The target is a DUF86 domain-containing protein from Asticcacaulis sp. AC402.

Target sequence: MSGGDANVTQPASKLHYLQAILAEIGKVKGFVAGYDYDAYAANVMAQYATERAILNISEAVRNLEKHARRDDPTFQLATLSPHIAWSNIKGIGNILRHDYETVTPSRIWTVVTAHLDGLEAACHEALRQP

Starting minibinder: ERERRRREFERRLEEILRRNPRAREAYERYLRRFLRRPNPDEADDELVRDYLDLIEIIFRATGGDSEFLFFLYEEILRIYRRSR

Structure prediction before any mutation:
């Protein structure tokens, strides 16, 4: 079996960025382990660490898309999972870099508690696909 | 079972939007902006702001139901694909 290149859908860069996203998710879960919102809101170090991890996730998704589109210009992140709001994940990194004041602790907490598990599951499923 | 949960999602969403004008306004604002995107992956600061508003309201209204948010995005994407 010789011609794997045309049929390879999971290049090393895709594996790398999916694993990077999973690593950052694990960090966030550790940063806020056992917290409710009040604990999170009172802990500026946990807030900053979580925001940095979300920024890293946003960058990893952007890089995944960029590299996948070099191989297939029609690639859409939705093919990794139709349940994940990939546009919002990509966009929240820009908000964190340029418009910090609109990203309150309550909004970050909502993002973490509403979406992190789903993103984690989507990344694991994507890693299982040939 | 998934079809049953999807029909339940549709009922719950309709009820939330009917009972909660802020939820309806946030949903419609996000949907309008999403539909204008050249593709569903296109990012936009205004889109993210609308999304943060929407998910705060919906997540609270559903008692923290993250599966509901998955169905919500799936519905929005379905509408997008049909509208072009």
């Amino acid at each position: 079996m010789s011609g794997g290149d045309a049929n390879v859908t999971q290049p090393a860069s895709k594996l790398h960025y999916l694993q990077a996203i999973l690593a950052e998710i694990g960090k966030v879960k550790g940063f806020v382990a056992g917290y409710d919102y009040d604990a999170y809101a009172a802990n500026v170090m946990a807030q900053y660490a979580t925001e940095r991890a979300i920024l890293n996730i946003s960058e990893a998704v952007r890089n995944l898309e960029k590299h996948a589109r070099r191989d297939d210009p029609t690639f859409q992140l939705a093919t990794l999972s139709p349940h994940i709001a990939w546009s919002n994940i990509k966009g929240i990194g820009n908000i964190l870099r340029h418009d910090y004041e609109t990203v309150t602790p309550s909004r970050i907490w909502t993002v973490v508690t509403a979406h992190l598990d789903g993103l984690e599951a989507a990344c694991h499923e994507a890693l299982r696909q040939p | 079972e998934r079809e049953r949960r999807r029909r339940e999602f549709e009922r719950r969403l309709e009820e939330i939007l009917r009972r909660n004008p802020r939820a309806r306004e946030a949903y419609e604002r996000y949907l309008r902006r999403f539909l204008r995107r050249p593709n569903p992956d296109e990012a936009d600061d205004e889109l993210v702001r609308d999304y943060l508003d929407l998910i705060e309201i919906i997540f609270r209204a559903t008692g923290g139901d993250s599966e509901f948010l998955f169905f919500l995005y799936e519905e929005i994407l379905r509408i997008y694909r049909r509208s072009r």

All structures and outcomes here are computed predictions, and no affinity has been measured.

## Step 1

Does the binder gain or lose affinity with Arg49Asn + Glu56Asp?

Result: It is predicted to lose affinity, so the starting design remains the baseline, the best so far. Both shortened side chains in helix 3 change partners. Position 49 trades target Ile95 and a salt bridge to Asp99 for a hydrogen bond to Arg107. Position 56 leaves target Ser106 and Arg107 for Thr110. Neither substitution can be blamed alone.

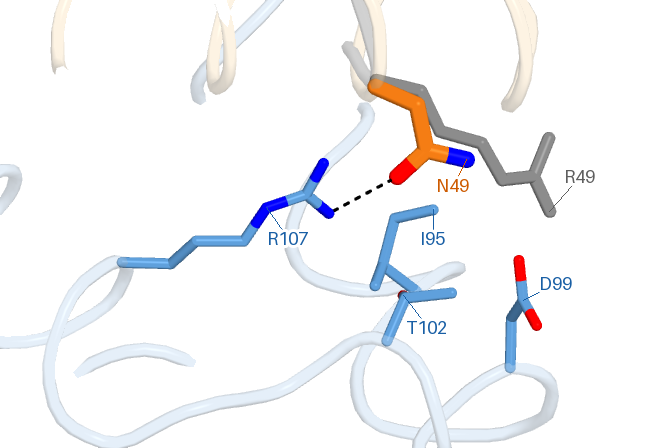
Arg49Asn near target Ile95, Asp99 and Arg107, with the old side chain gray, the new one orange and target residues blue. Only one of the repeated predictions is pictured each time, with dashes for its possible hydrogen bonds; the description keeps to bonds found in a majority of the models.

## Step 2

How does Arg49Leu + Leu77Tyr affect recognition of the target?

Result: Predicted recognition improves, and both substitutions enter the baseline. Leu49 gives up the salt bridge but keeps a hydrophobic contact with target Ile95. In helix 4, the larger Tyr77 reaches target Ala78 as well as Pro82. Better nonpolar packing may explain the gain, though either substitution could be responsible.

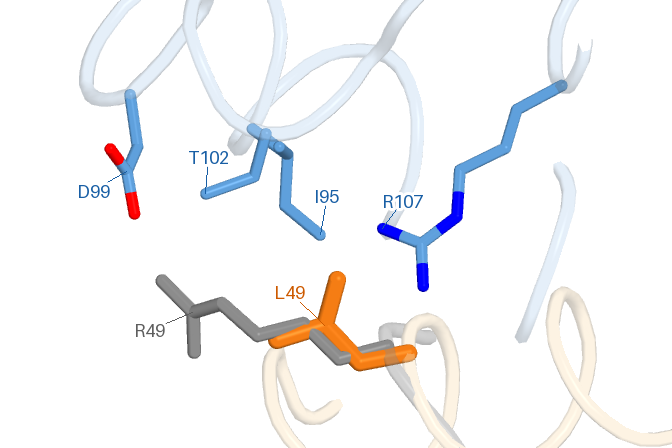
Arg49Leu near target Ile95, Asp99 and Arg107.

## Step 3

With Pro40Met + Tyr73Lys, is binding tightened or loosened?

Result: Greatly loosened, by prediction, with no reliable placement on the target. In the baseline, the binder's loop residue Pro40 touches target Gln76, and Tyr73 covers the target loop from Pro82 to Ala85. Losing either the rigid proline or the broad aromatic ring could matter.

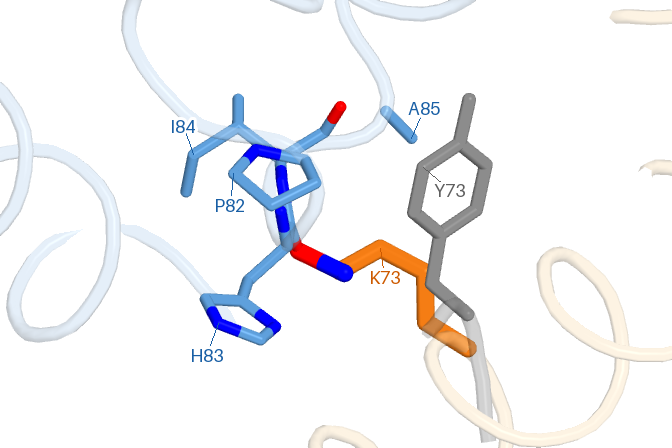
Tyr73Lys beside target Pro82, His83, Ile84 and Ala85.

## Step 4

Would you expect Val48Thr to loosen the binder's hold?

Result: No, the modelled hold tightens, and Thr48 joins the baseline. Threonine is about the size of valine and still sits against target Asn88, Gly91, Ile92 and Ile95. Its hydroxyl adds a hydrogen bond to Asn88, the likely source of the gain.

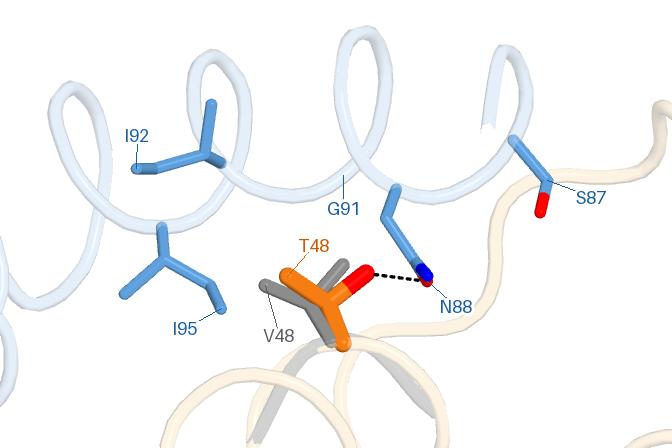
Val48Thr among target Asn88, Gly91, Ile92 and Ile95.

## Step 5

Does the Leu47Met + Phe70Glu variant gain or lose affinity?

Result: It gains predicted affinity and becomes the baseline. Position 47 only grazes target Ser87 and Asn88 before and after, while position 70 stays against target His83. These contacts do not explain the gain. Elsewhere, binder Tyr30 now leans on target Asn88, and binder Leu52 on target Ile92.

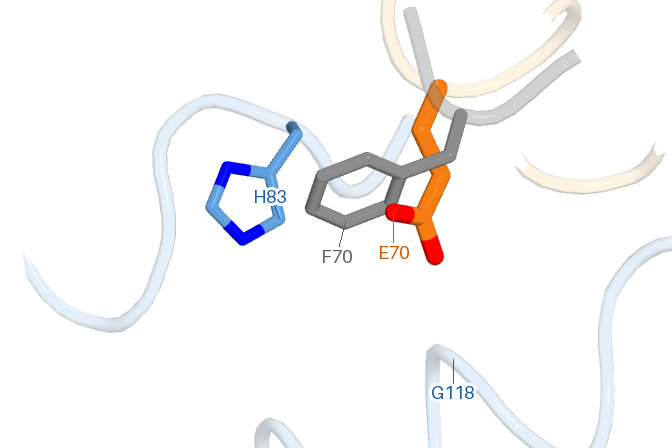
Phe70Glu near target His83 and Gly118.

## Step 6

What does Leu49Val do to recognition?

Result: Computed recognition is essentially the same, and Leu49 stays. Leucine rests on target Ile95, whereas the shorter valine only brushes Ile95, Thr102 and Arg107. Close packing here seems to matter little.

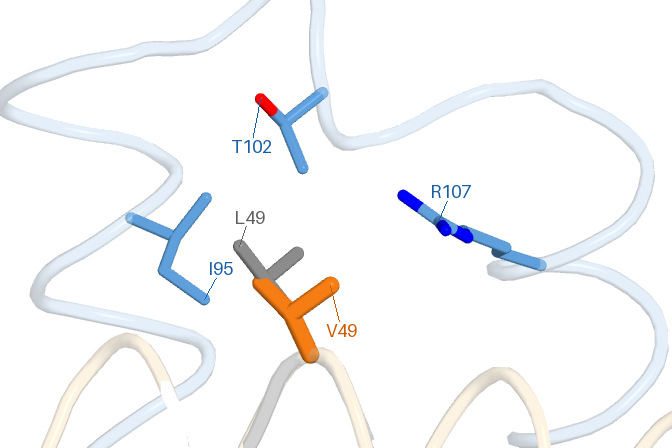
Leu49Val near target Ile95, Thr102 and Arg107.

## Step 7

Is binding tightened or loosened by Thr48Val?

Result: Loosened, in the prediction, so Thr48 stays. Valine keeps target Gly91, Ile92 and Ile95 but loses Asn88, hydrogen bond included. This reversal of step 4 supports the value of the hydroxyl.

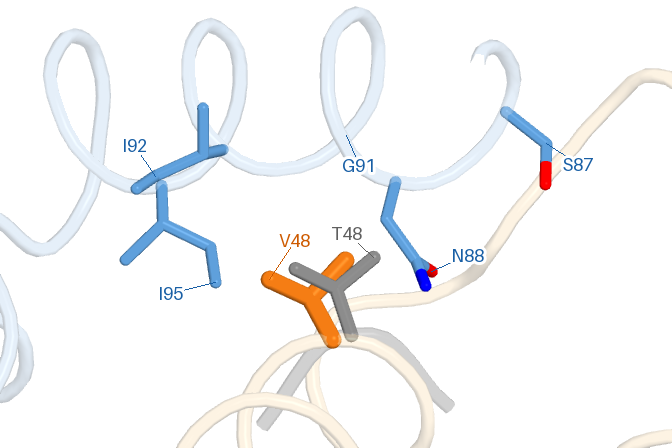
Thr48Val among target Asn88, Gly91, Ile92 and Ile95.

## Step 8

Would Leu52Tyr + Phe59Gln loosen the hold?

Result: Yes, the predicted hold loosens, and the baseline stands. The bulkier Tyr52 leaves target Ile92 and Arg107 for Asn88, Val111 and His115. Phe59 spans target Thr110, Thr113 and Ala114, but polar Gln59 reaches only Ala114. Either change in helix 3 could spoil the fit.

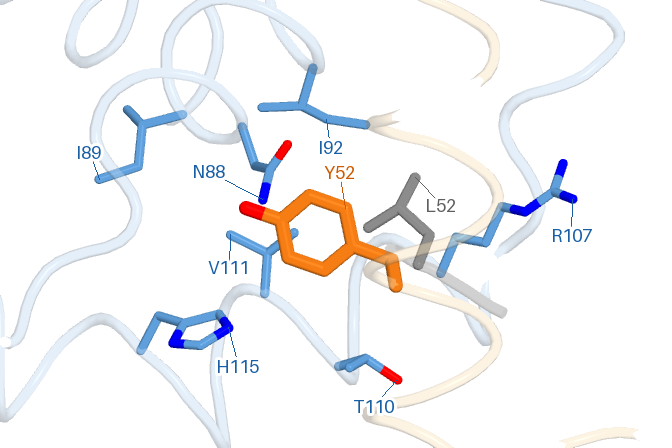
Leu52Tyr among target Asn88, Ile92, Arg107, Val111 and His115.

## Step 9

Is affinity gained or lost with Leu52Ser + Tyr77Ile?

Result: Predicted affinity falls sharply, and the pair is discarded. Small, polar Ser52 hydrogen-bonds to target Arg107 but no longer reaches Ile92. Ile77 loses target Ala78 and scarcely meets Pro82. The new bond apparently cannot make up for the lost packing.

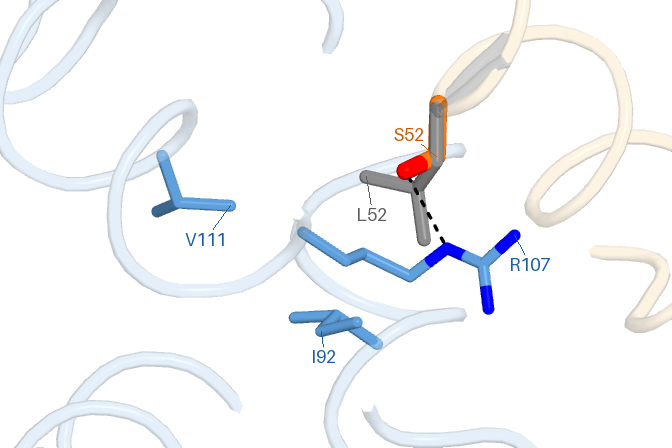
Leu52Ser near target Ile92, Arg107 and Val111.

## Step 10

How is recognition affected by Pro40Ala + Tyr51Arg?

Result: Modelled recognition suffers badly, and neither substitution is kept. Ala40 exchanges contact with target Gln76 for a backbone hydrogen bond to Ser87. Arg51 retains tyrosine's contact with target Asn88 and its bond to His115, and adds Ala85. That hardly explains such a drop, although binder Tyr30 and Leu52 lose the packing gained in step 5.

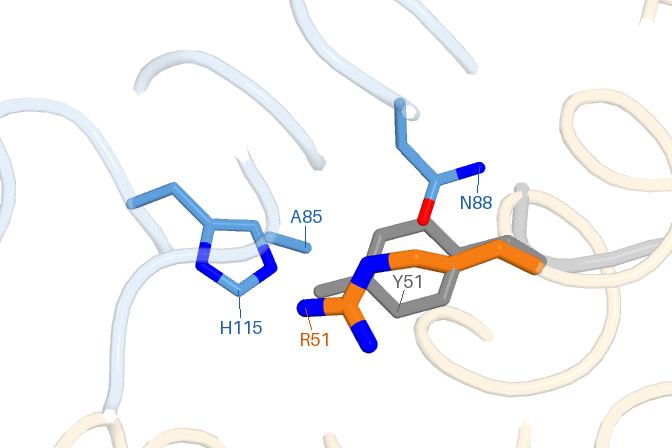
Tyr51Arg beside target Ala85, Asn88 and His115.

## Step 11

With Asp41Ile + Phe59Leu, does binding tighten or loosen?

Result: It is predicted to loosen greatly, leaving no dependable bound arrangement, so the baseline stands. The binder's loop residue Asp41 forms a salt bridge with target Arg69 and hydrogen bonds to the backbone of target Leu77 and Ala78. An isoleucine side chain can do neither. Leu59 also removes the ring lying across target Thr110, Thr113 and Ala114, so the cause may be shared.

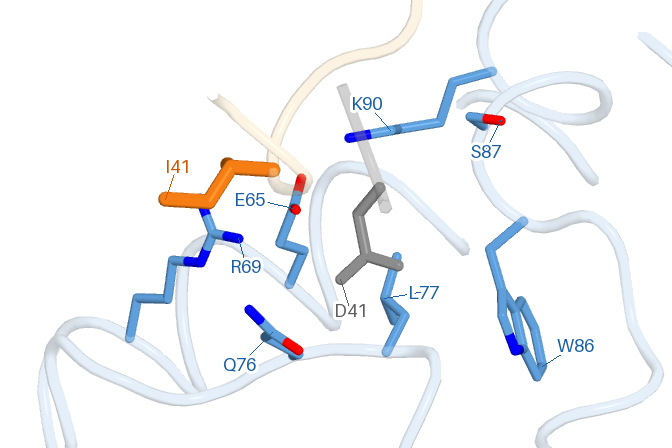
Asp41Ile near target Glu65, Arg69, Gln76 and Leu77, with the variant laid onto the earlier design's pose.

## Step 12

Should Asp44Ser + Thr48Val be expected to loosen the hold?

Result: Yes, the computed hold is looser, and both are dropped. Loop position 44 has no stable target contact with either side chain. Val48 again loses the hydrogen bond to target Asn88, which probably accounts for the result, as in step 7.

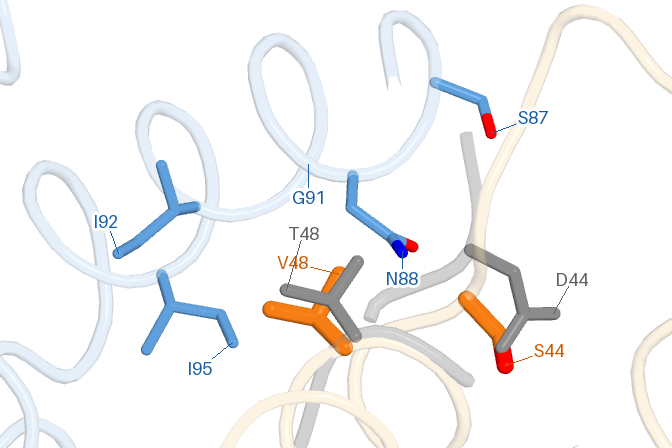
Thr48Val + Asp44Ser, with target Asn88, Gly91, Ile92 and Ile95.

## Step 13

Does Tyr51Arg alone gain or lose affinity?

Result: It loses a great deal of predicted affinity, so Tyr51 stays. Arginine touches target Ala85 and Asn88, this time without bonding to His115. Step 10 keeps that bond and also fares badly, suggesting that this site prefers a flat, neutral ring to a flexible, charged chain.

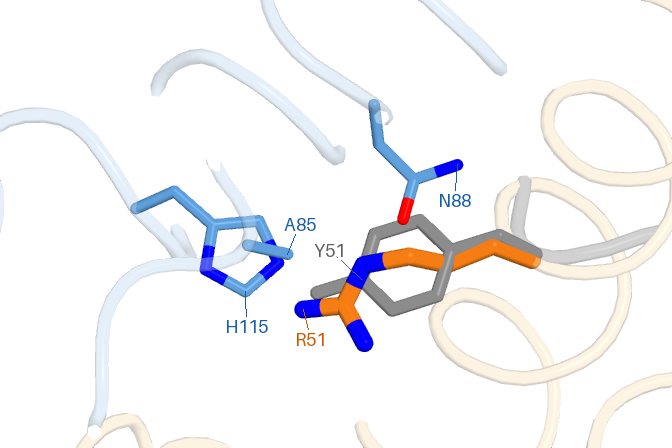
Tyr51Arg near target Ala85, Asn88 and His115.

## Step 14

What is the effect of Asp41Glu + Tyr77Leu on recognition?

Result: Predicted recognition looks about the same, and the baseline is retained. Glu41 preserves aspartate's contacts, including target Arg69 and the backbone of Leu77 and Ala78. The binder's Leu77 only skims target Pro82. Unless the effects cancel, either acid serves at 41 and Tyr77 is dispensable, which points toward Ser52 as the problem in step 9.

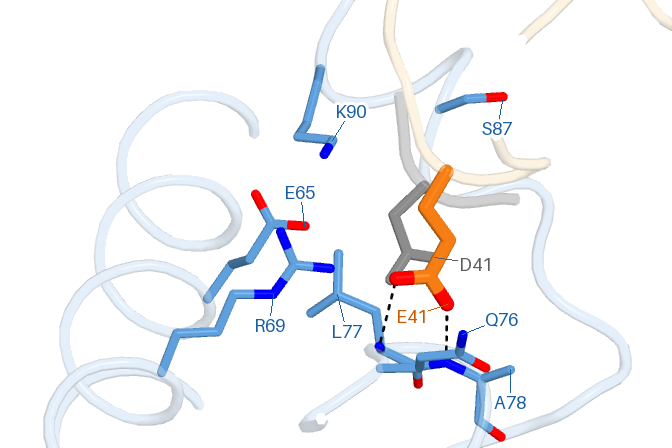
Asp41Glu among target Glu65, Arg69, Gln76, Leu77 and Ala78.

## Step 15

Does Asp45Asn tighten or loosen binding?

Result: Seemingly neither, in the model, and Asp45 stays. Asparagine keeps the contact with target Ile95 and adds a hydrogen bond to Asn94, with no evident benefit. The negative charge appears unnecessary here.

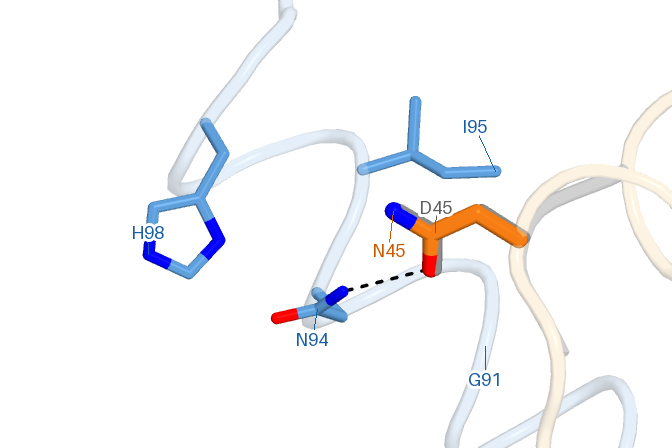
Asp45Asn near target Asn94, Ile95 and His98.

## Step 16

Would you expect a looser hold from Thr48Val + Phe59Ala?

Result: Yes, the predicted hold is much looser, and the pair is rejected. Val48 gives up target Asn88, while tiny Ala59 loses target Thr113 and Ala114 and hardly reaches Thr110. The drop exceeds that of Thr48Val alone, implying that the Phe59 ring contributes.

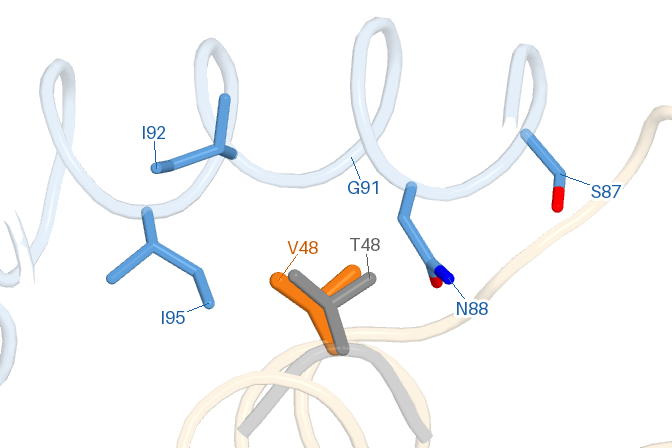
Thr48Val beside target Asn88, Gly91, Ile92 and Ile95.

## Step 17

Does the Asp41Gln + Asp45Glu variant gain or lose affinity?

Result: It loses heavily in computed affinity and is set aside. Neutral Gln41 forfeits the salt bridge to target Arg69 and the contacts with Gln76, Leu77 and Ala78, keeping only its backbone bond to Lys90. Glu45 stays on target Ile95, touches Asn94 and bonds to His98. Since Glu41 preserves the loop's contacts, the missing charge is the likelier cause, though it is not tested alone.

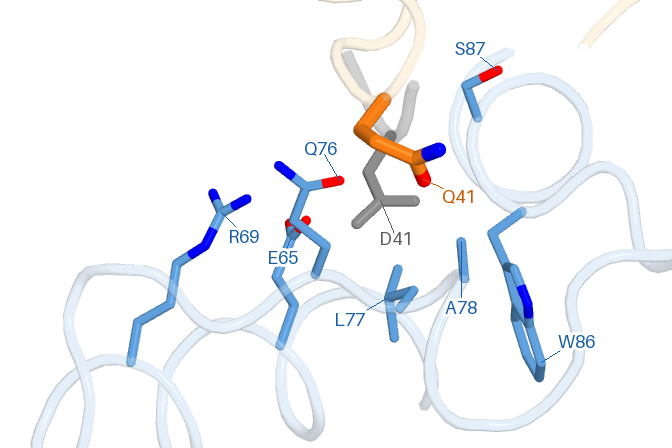
Asp41Gln near target Arg69, Gln76, Leu77 and Ala78.

## Step 18

How does Glu74Gln affect recognition?

Result: Modelled recognition is essentially unchanged, and Glu74 stays. Glutamine still lies against target His83 but loses the hydrogen bond to it, so that bond in helix 4's contact patch seems to add little.

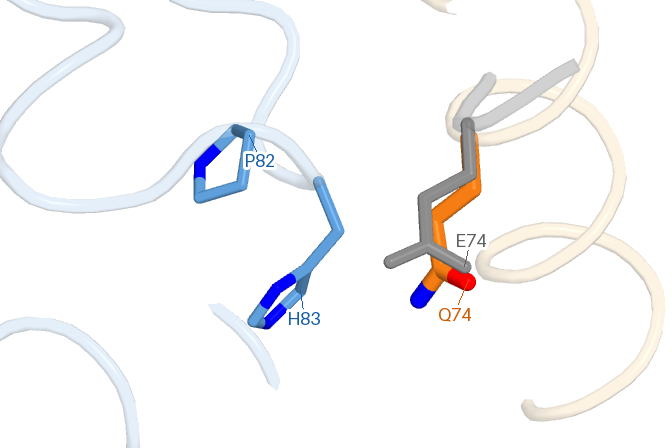
Glu74Gln beside target Pro82 and His83.

## The best design and what the target wants

The best design comes from step 5 and carries Leu47Met + Val48Thr + Arg49Leu + Phe70Glu + Leu77Tyr. It is predicted to bind far better than the starting design, with a confidently modelled interface.

Final sequence: ERERRRREFERRLEEILRRNPRAREAYERYLRRFLRRPNPDEADDEMTLDYLDLIEIIFRATGGDSEFLEFLYEEIYRIYRRSR

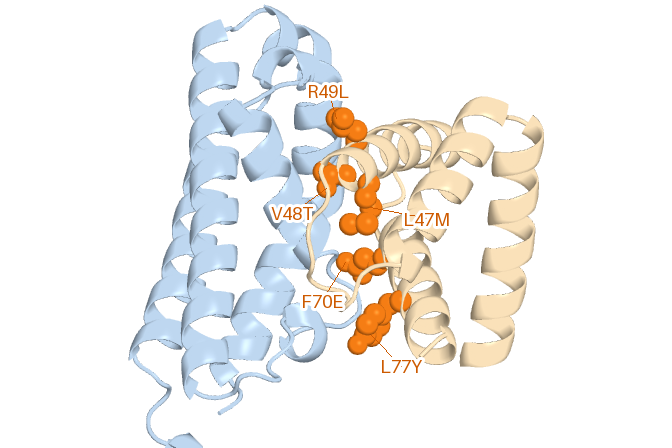
The final complex, with the target pale blue, the binder pale orange and the side chains that differ from the start as orange spheres.

The clearest predicted preferences lie in the binder's helix 3. Position 48 favors threonine, which bonds to target Asn88 while packing against Gly91, Ile92 and Ile95. Position 51 strongly favors tyrosine over arginine beside target Asn88 and His115.

On evidence from paired substitutions, the predictions also favor an acid at binder position 41 facing target Arg69, leucine at 52 against target Ile92, and phenylalanine at 59 across target Thr110, Thr113 and Ala114. Tyr73, over the target's Pro82 to Ala85 loop, is tentatively worth keeping. Binder positions 45, 49, 74 and probably 77 tolerate some variation.

The predictions argue against removing the hydroxyl at 48 or the charge at 41, shrinking or replacing the aromatic rings at 51, 59 and 73, and accepting a new hydrogen bond at the cost of nonpolar packing.